The target was a bacterial universal stress protein. Its binding site combined an exposed β-strand near the C-terminus with the neighboring loops and two helices.

Target sequence: MSKTAIVVGLDGSEAGARALAFAKDRARMIGECSITICYVIEWSPFSFQTPEENEQRHKRREEELKLAHERVIDPAVSAAHADGFEVTGVVRHGDAADILDDIAKAQGASQIVVGRVGVRGLKERLFGGVTGRLVATASVPVTIIP

Starting 66-residue minibinder: SSSSHKYFIATAYKKGKKVYVHLVYDKKNSPEQVQEYRDWLIELLNDAGIKNYTITLEEGDLELLQ

Computed backbone of the complex, before any changes:
């Protein structure tokens, strides 16, 4: 018997928190449902840098991962565990749409949940336009929470 | 606080080459709020290069639609 799985994309904003709250409500109604919360740090590949620039970028990525765990993922996972949810947290660098879809496929998730972010015209996306890329490419339904 | 999704839920999925977006909104929304979110969805789809889509709007009680 397969267990239902939901993937949530987080960005540290209130919109991401609303997406997680929705996923928790769905998981509670389902009863046997896992939640994976994923914070994706988008990073442009840059293939023509000096070794020194590459080392500095590697160190920044490591710092970003640590901060994302400490400030976003670990608190969210801890709070969800205290509320009785089955939750796993991950942080990744890369294309957020690809990574969220990869996680959803690996877990057989029934949906990807993301928040609507920003103001009209400028800051209206999770992970810099991820929502549009998700809708265009995701292998499962994408639920958008305002 | 935990009440953030009660006004709108949009679910997008693909079937074949067409994208379907189901926008469910609560009666507490003004017509202007509903139009703003619908315009945002259209802008989202256009920016993503999605030209073959349908947006279906449904008014409902979001707490009862689960």
């Amino acid at each position: 018997m397969s267990k239902t799985a939901i993937v949530v994309g987080l960005d540290g904003s209130e919109a991401g928190a609303r997406a997680l709250a929705f996923a928790k409500d769905r998981a509670r109604m389902i009863g046997e449902c896992s939640i994976t919360i994923c914070y994706v740090i988008e990073w442009s590949p840059f293939s023509f840098q000096t070794p020194e620039e590459n080392e500095q970028r590697h160190k920044r990525r490591e710092e970003e991962l640590k901060l994302a765990h400490e400030r976003v993922i670990d608190p969210a996972v801890s709070a969800a565990h205290a509320d009785g949810f089955e939750v796993t947290g991950v942080v990744r660098h890369g294309d957020a749409a690809d990574i969220l879809d990869d996680i959803a496929k690996a877990q057989g998730a029934s949906q990807i949940v993301v928040g609507r972010v920003g103001v009209r015209g400028l800051k209206e996306r999770l992970f810099g336009g991820v929502t549009g890329r998700l809708v265009a490419t995701a292998s499962v339904p994408v639920t958008i929470i305002p | 606080s935990s009440s953030s999704h009660k006004y709108f839920i949009a679910t997008a999925y693909k079937k074949g080459k067409k994208v379907y977006v189901h926008l469910v909104y609560d009666k507490k929304n003004s017509p202007e709020q509903v139009q703003e979110y619908r315009d945002w969805l259209i802008e989202l789809l256009n920016d993503a290069g999605i030209k073959n889509y349908t947006i279906t709007l449904e008014e409902g009680d979001l707490e009862l639609l689960q």

The binder's first strand paired with target residues Val142 to Ile144, while its helix lay against target Arg116, Thr131 and Gly132. All structures and effects on binding were computed, with a model judging each predicted interface, and none was measured. Each variant was made from the incumbent, the best design to that point. Residues below are the binder's unless assigned to the target.

The first variant was p.Ala10Ile/p.Glu43His. Ala10 formed a backbone hydrogen bond with target Ile144, and the helical Glu43 had no stable partner. The variant ranked lower. The binder shifted, Ile10 lost the bond, and second-strand Tyr20 paired with target Val142. A branched side chain may have crowded the original strand pairing, although His43 could have contributed.

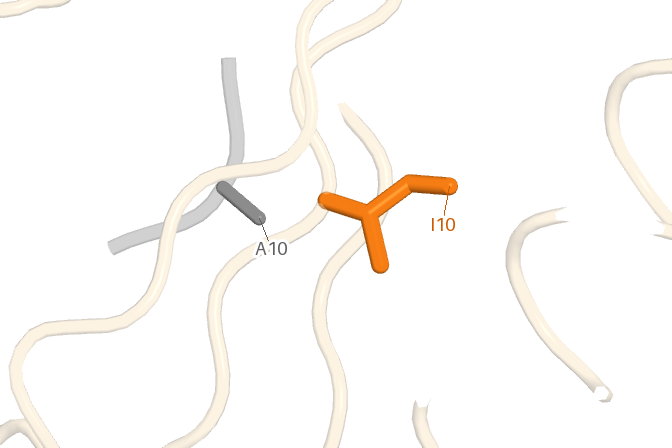
The site of p.Ala10Ile, with the old binder overlaid on the new pose and no target residue near enough to draw; close-ups show old side chains in gray, new ones in orange and target residues in blue. The close-ups each come from a single predicted structure, whose polar contacts are dashed; some don't hold up in repeat predictions, and the text doesn't count them.

In p.Ala12Phe/p.Glu36Arg, the strand alanine had rested on target Val135 and hydrogen-bonded to target Val142, and the helical glutamate had formed a salt bridge with target Arg116. This was a poorer predicted binder. Phe12 kept both contacts and reached target Ile144, but the pose moved and the bridge disappeared. Repulsion between the two arginines was one plausible cause.

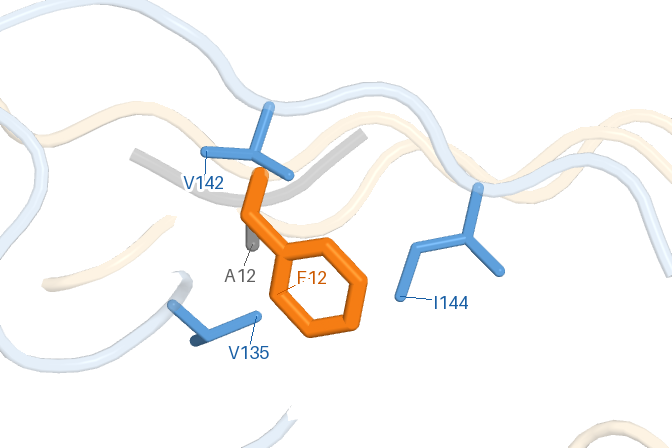
The p.Ala12Phe replacement beside target Val135, Val142 and Ile144.

The pair p.Ser3Glu/p.Asp47Asn altered a loop residue and a helix residue, neither in steady contact with the target. It came out ahead in the prediction and became the incumbent. The new residues made no steady contacts either, and Phe8 took over from Tyr37 in packing against target Arg116. The contacts did not explain the gain.

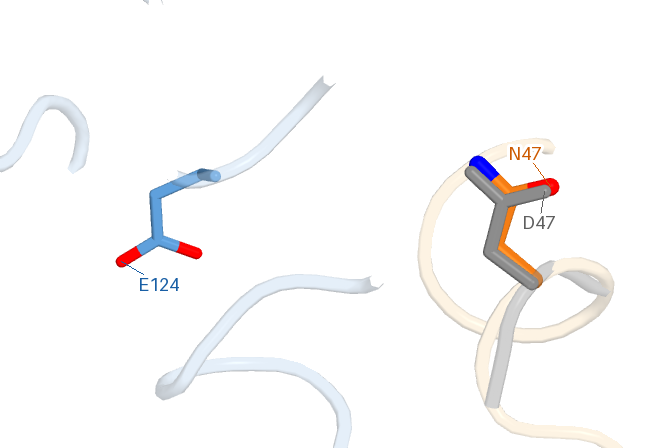
The p.Asp47Asn replacement and target Glu124.

Next came p.Tyr13Ile/p.Lys14Ala, in the first strand, where Tyr13 lay against target Pro141 and Lys14 hydrogen-bonded to the backbone of target Ala136. It scored below the incumbent. Ile13 still met the proline, but Ala14 lost the bond and Ile9 left target Ile145. The smaller side chains may have covered this end of the site less well.

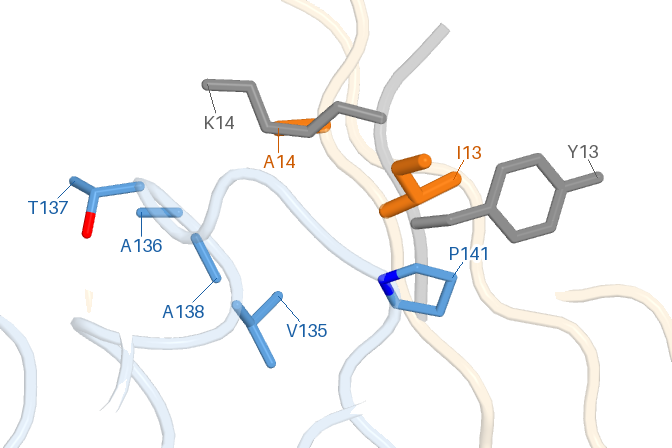
The p.Tyr13Ile/p.Lys14Ala replacements with target Val135 to Ala138 and Pro141.

The variant p.Trp40Asp/p.Ile50Trp changed a helical tryptophan that covered target Arg116 and Ile144, and a loop isoleucine that touched target Val135 and Ala136. It ranked far lower, and the binder could not be placed reliably. Losing a broad nonpolar surface at one position and adding bulk at the other could each have been responsible.

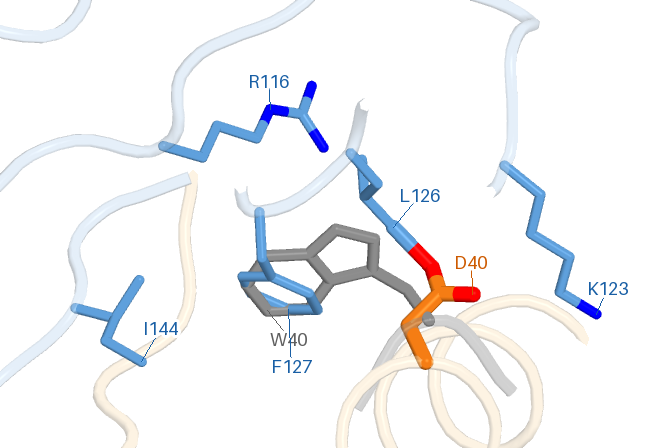
The p.Trp40Asp replacement among target Arg116, Lys123, Leu126, Phe127 and Ile144.

In p.Tyr37Phe/p.Leu64Trp, neither the helical Tyr37 nor Leu64, in the C-terminal tail, had a steady partner in the incumbent. The pair was predicted to strengthen binding and was carried forward. Phe37 packed against target Pro146, and Trp64 against target Phe22 and Asp25. Both rings probably buried additional surface, though their shares could not be separated.

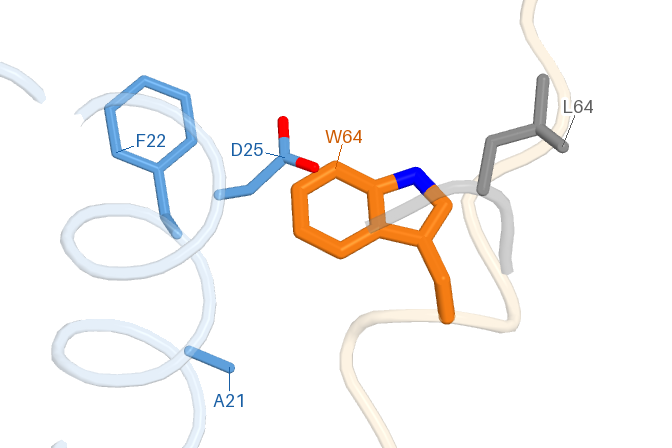
The p.Leu64Trp replacement near target Ala21, Phe22 and Asp25, with the old binder overlaid on the new pose.

The combination p.Ala10Leu/p.Phe37Trp enlarged the alanine bonded to target Ile144 and the ring resting on target Pro146. It fell far behind in the prediction. Trp37 still reached the proline, but the binder adopted a different pose and Leu10 lost the backbone bond. There may have been too little room for the combined bulk.

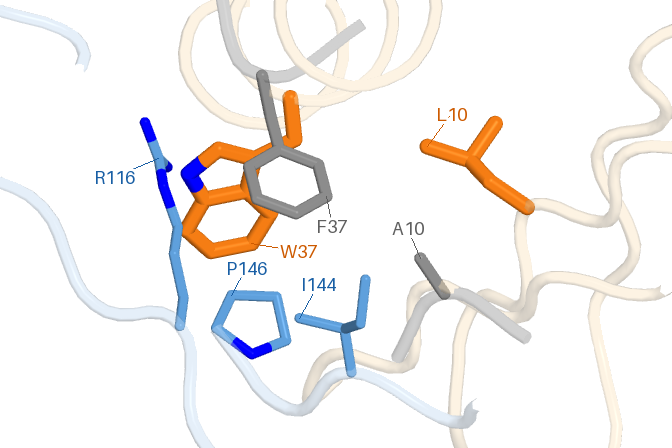
The p.Ala10Leu/p.Phe37Trp replacements with target Arg116, Ile144 and Pro146.

Two acidic residues entered the N-terminal loop with p.His5Glu/p.Phe8Asp. His5 had no stable contact, whereas Phe8 leaned on target Pro146. The variant ranked about level with the incumbent, which was retained. Asp8 only grazed the proline, Leu62 displaced Trp64 at target Phe22, and the bridge from Glu36 to target Arg116 was regained. The ring at position 8 appeared dispensable.

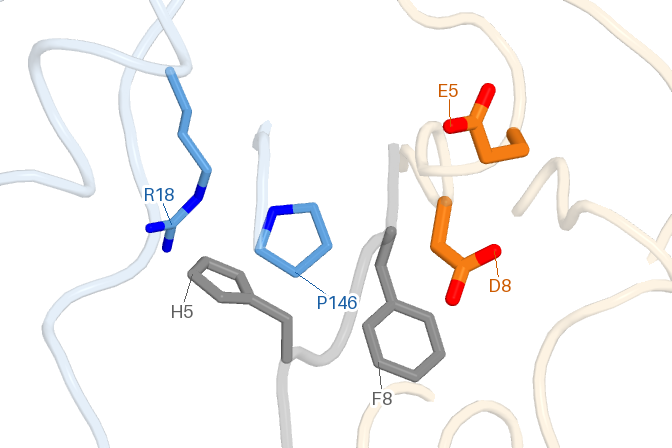
The p.His5Glu/p.Phe8Asp replacements with target Arg18 and Pro146.

The single replacement p.Leu41Glu affected a helix residue that only brushed target Ile144. The result was a much poorer predicted binder, with no reliable pose. Leu41 probably helped pack the helix against the binder's own sheet, a nonpolar setting in which a charge would be costly.

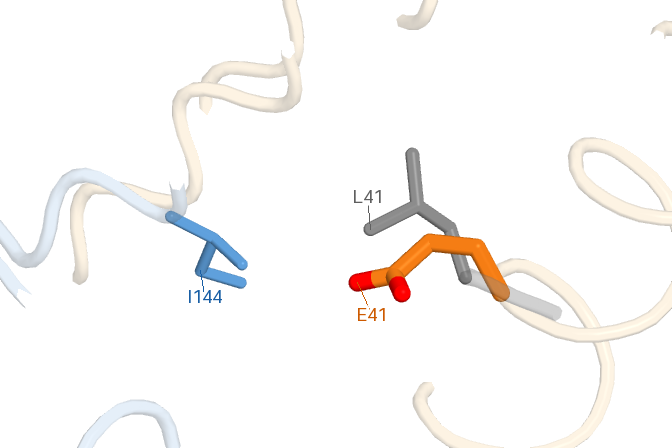
The p.Leu41Glu replacement near target Ile144, with the variant overlaid on the earlier design's pose.

With p.Ile9Phe, a strand residue touching target Phe22 and Ile145 became aromatic. This variant scored above the incumbent and succeeded it. Phe9 packed against target Phe22 and Thr143, Phe37 extended its contacts to target Arg116 and Ile144, and Glu36 regained its salt bridge. The gain belonged to this one replacement, whose ring likely fitted better between the target's helix and strand.

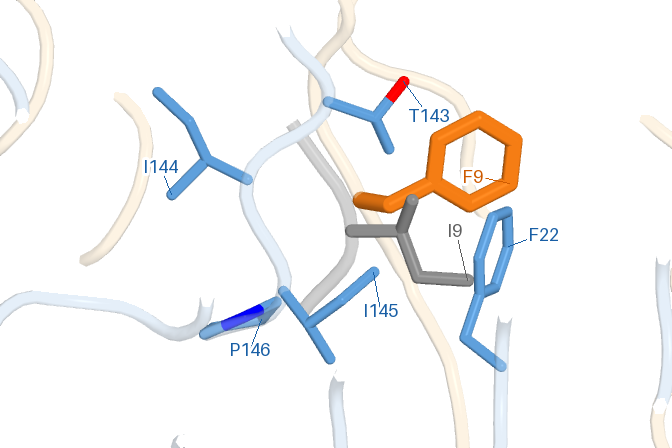
The p.Ile9Phe replacement with target Phe22 and Thr143 to Pro146.

The variant p.Ala10Gly/p.Val19Ala trimmed the alanine paired with target Ile144 and a second-strand valine that skimmed target Val135. Predicted binding weakened greatly. Gly10 preserved the backbone bond, but the pose shifted and Ala19 had no stable contact. Glycine favors strands poorly, and both replacements may have loosened the binder's packing.

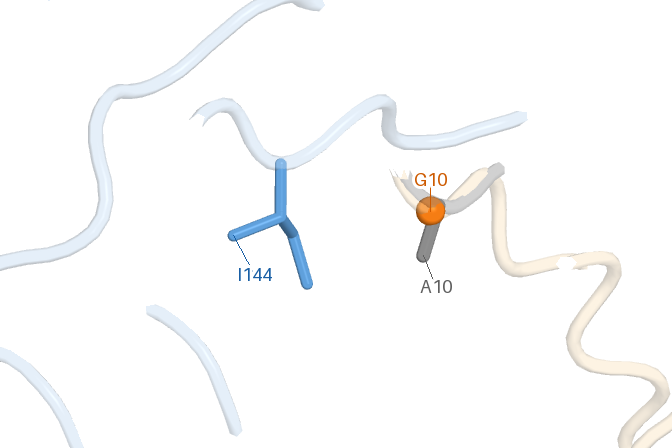
The p.Ala10Gly replacement opposite target Ile144.

In p.Tyr7Met/p.Lys14Arg, the loop tyrosine had lightly touched target Arg18 and Ile145, and the lysine had bonded to target Ala136. The variant scored far below the incumbent. Met7 had no steady partner, while Arg14 hydrogen-bonded to the backbone of target Val135, Ala136 and Ala138. These extra bonds came in a different pose, which may have suited the remaining interface less well.

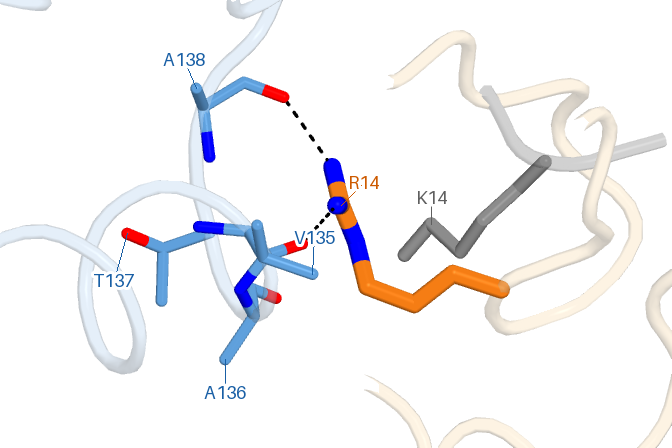
The p.Lys14Arg replacement with target Val135 to Ala138, the old binder overlaid on the new pose.

The pair p.Phe8Val/p.Thr11Asn changed the loop residue on target Pro146 and the strand residue hydrogen-bonded to target Thr143. The prediction was essentially unchanged, and the incumbent stayed. Both contacts survived, suggesting that a smaller nonpolar group and another small polar one could do the same jobs.

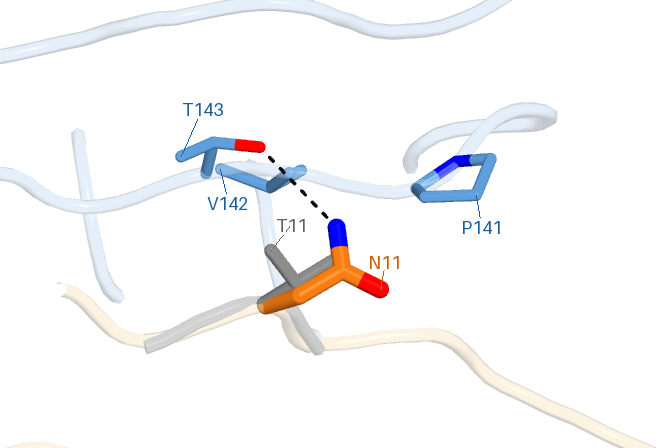
The p.Thr11Asn replacement beside target Pro141, Val142 and Thr143.

In p.Ala12Pro/p.Leu44Asn, Ala12 had supplied a backbone bond to target Val142, and the helical Leu44 had covered target Thr131 and Gly132. The variant came out behind in the prediction. Pro12 lost that bond, Asn44 made only glancing contacts, and the shifted binder also lost the bond from Ala10 to target Ile144. Proline lacks an amide hydrogen and probably disrupted the pairing, while asparagine offered less nonpolar surface.

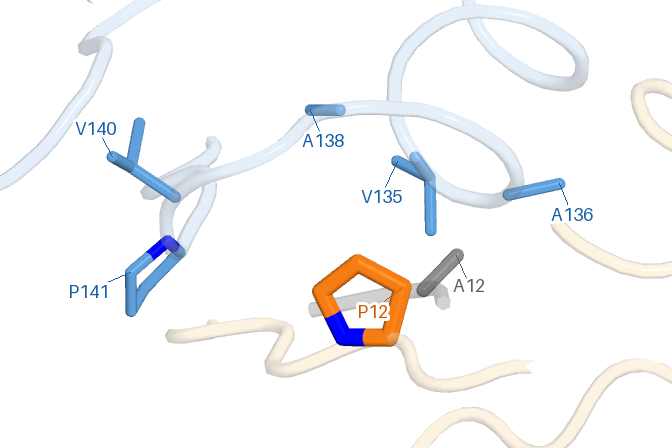
The p.Ala12Pro replacement with target Val135, Ala136, Ala138, Val140 and Pro141, the old binder overlaid on the new pose.

The combination p.Ala10Leu/p.Phe37Trp was then applied to the Phe9 incumbent, in which Ala10 bonded to target Ile144 and Phe37 touched target Arg116, Ile144 and Pro146. It ranked far lower. Leu10 kept the bond and packed against target Ile144, but Trp37 had no steady contact, Trp40 left that isoleucine, and Glu36 lost its bridge. The added bulk may have pushed the helix away.

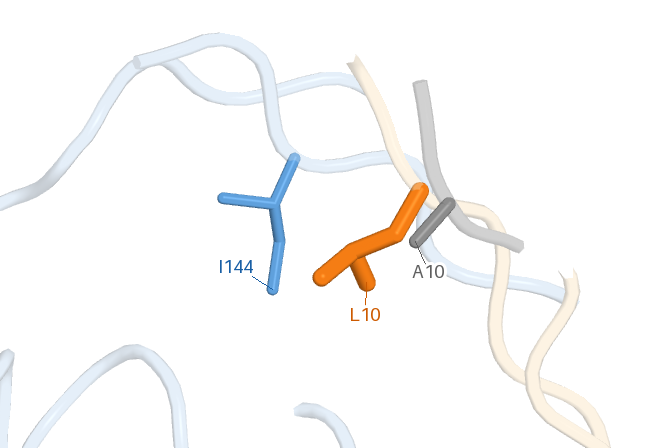
The p.Ala10Leu replacement and target Ile144.

The variant p.Tyr7Asp/p.Lys14Asn replaced the tyrosine grazing target Arg18 and Ile145 and the lysine bonded to target Ala136. It scored much like the incumbent, which was kept. Asp7 had no stable partner, and Asn14 merely brushed the alanine. The lysine's bond thus appeared inessential, so its loss was unlikely to explain the earlier p.Tyr13Ile/p.Lys14Ala result alone.

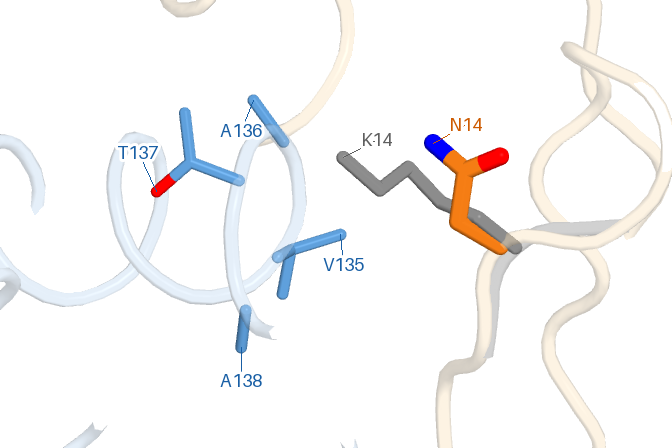
The p.Lys14Asn replacement near target Val135 to Ala138.

In p.Phe37His/p.Trp40Asp, both helical rings covering target Arg116 and Ile144 gave way to polar residues. This was a poorer predicted binder. Asp40 formed salt bridges with target Arg116 and Lys123, but the pose shifted, His37 had no steady contact, and Glu36 lost its bridge. The new charge pairs apparently could not make up for the lost nonpolar packing.

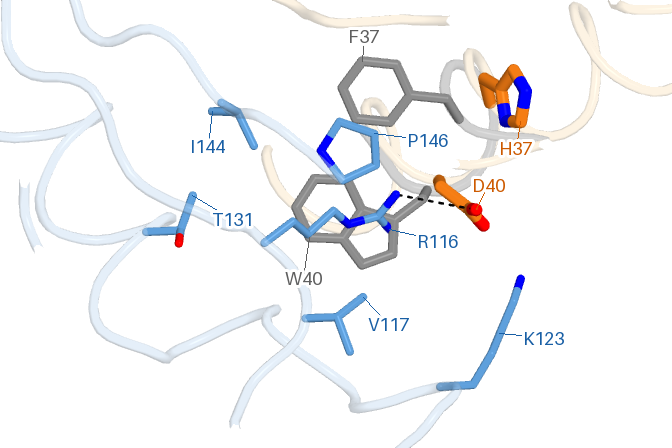
The p.Phe37His/p.Trp40Asp replacements with target Arg116, Val117, Lys123, Thr131, Ile144 and Pro146.

The best design carried p.Ser3Glu/p.Ile9Phe/p.Tyr37Phe/p.Asp47Asn/p.Leu64Trp. It was a far better predicted binder than the starting design, and its interface was modelled with confidence. In this model, Trp64 lay against target Arg26 and Met29, and Leu65 against target Phe22.

Final sequence: SSESHKYFFATAYKKGKKVYVHLVYDKKNSPEQVQEFRDWLIELLNNAGIKNYTITLEEGDLEWLQ

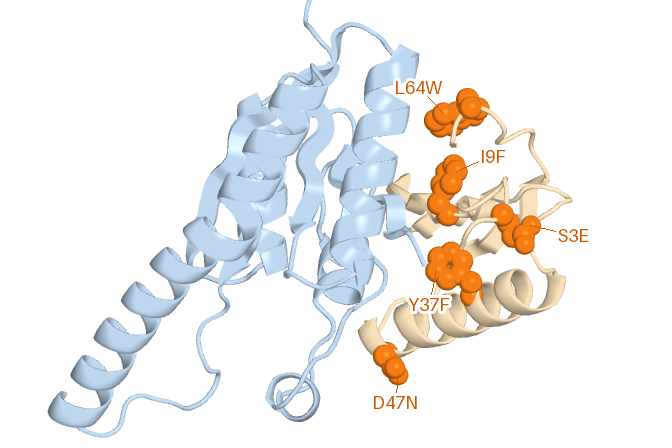
The final complex, with the target in pale blue, the binder in pale orange and side chains that differ from the start as orange spheres.

Overall, the predictions favored a strand paired with target Val142 and Ile144 through alanines at positions 12 and 10, with phenylalanine at position 9 against target Phe22 and a small polar residue at 11 facing target Thr143. On the helix, they favored aromatic Phe37 and Trp40 over target Arg116 and Ile144, acidic Glu36 beside that arginine, and nonpolar Leu41 and Leu44. The best design also kept Tyr13 on target Pro141 and Ile50 on target Val135, and placed a nonpolar tail against the target helix bearing Phe22. Positions 5, 7 and 8 tolerated acidic residues, and position 14 tolerated asparagine.

The predictions disfavored a charge at position 41 and, on the less certain evidence of paired replacements, glycine or larger residues at 10, proline or phenylalanine at 12, arginine at 14 or 36, tryptophan at 37 or 50, and polar substitutes for the helix's nonpolar contacts. Added hydrogen bonds or salt bridges did not improve predicted binding when the binder moved out of its pose.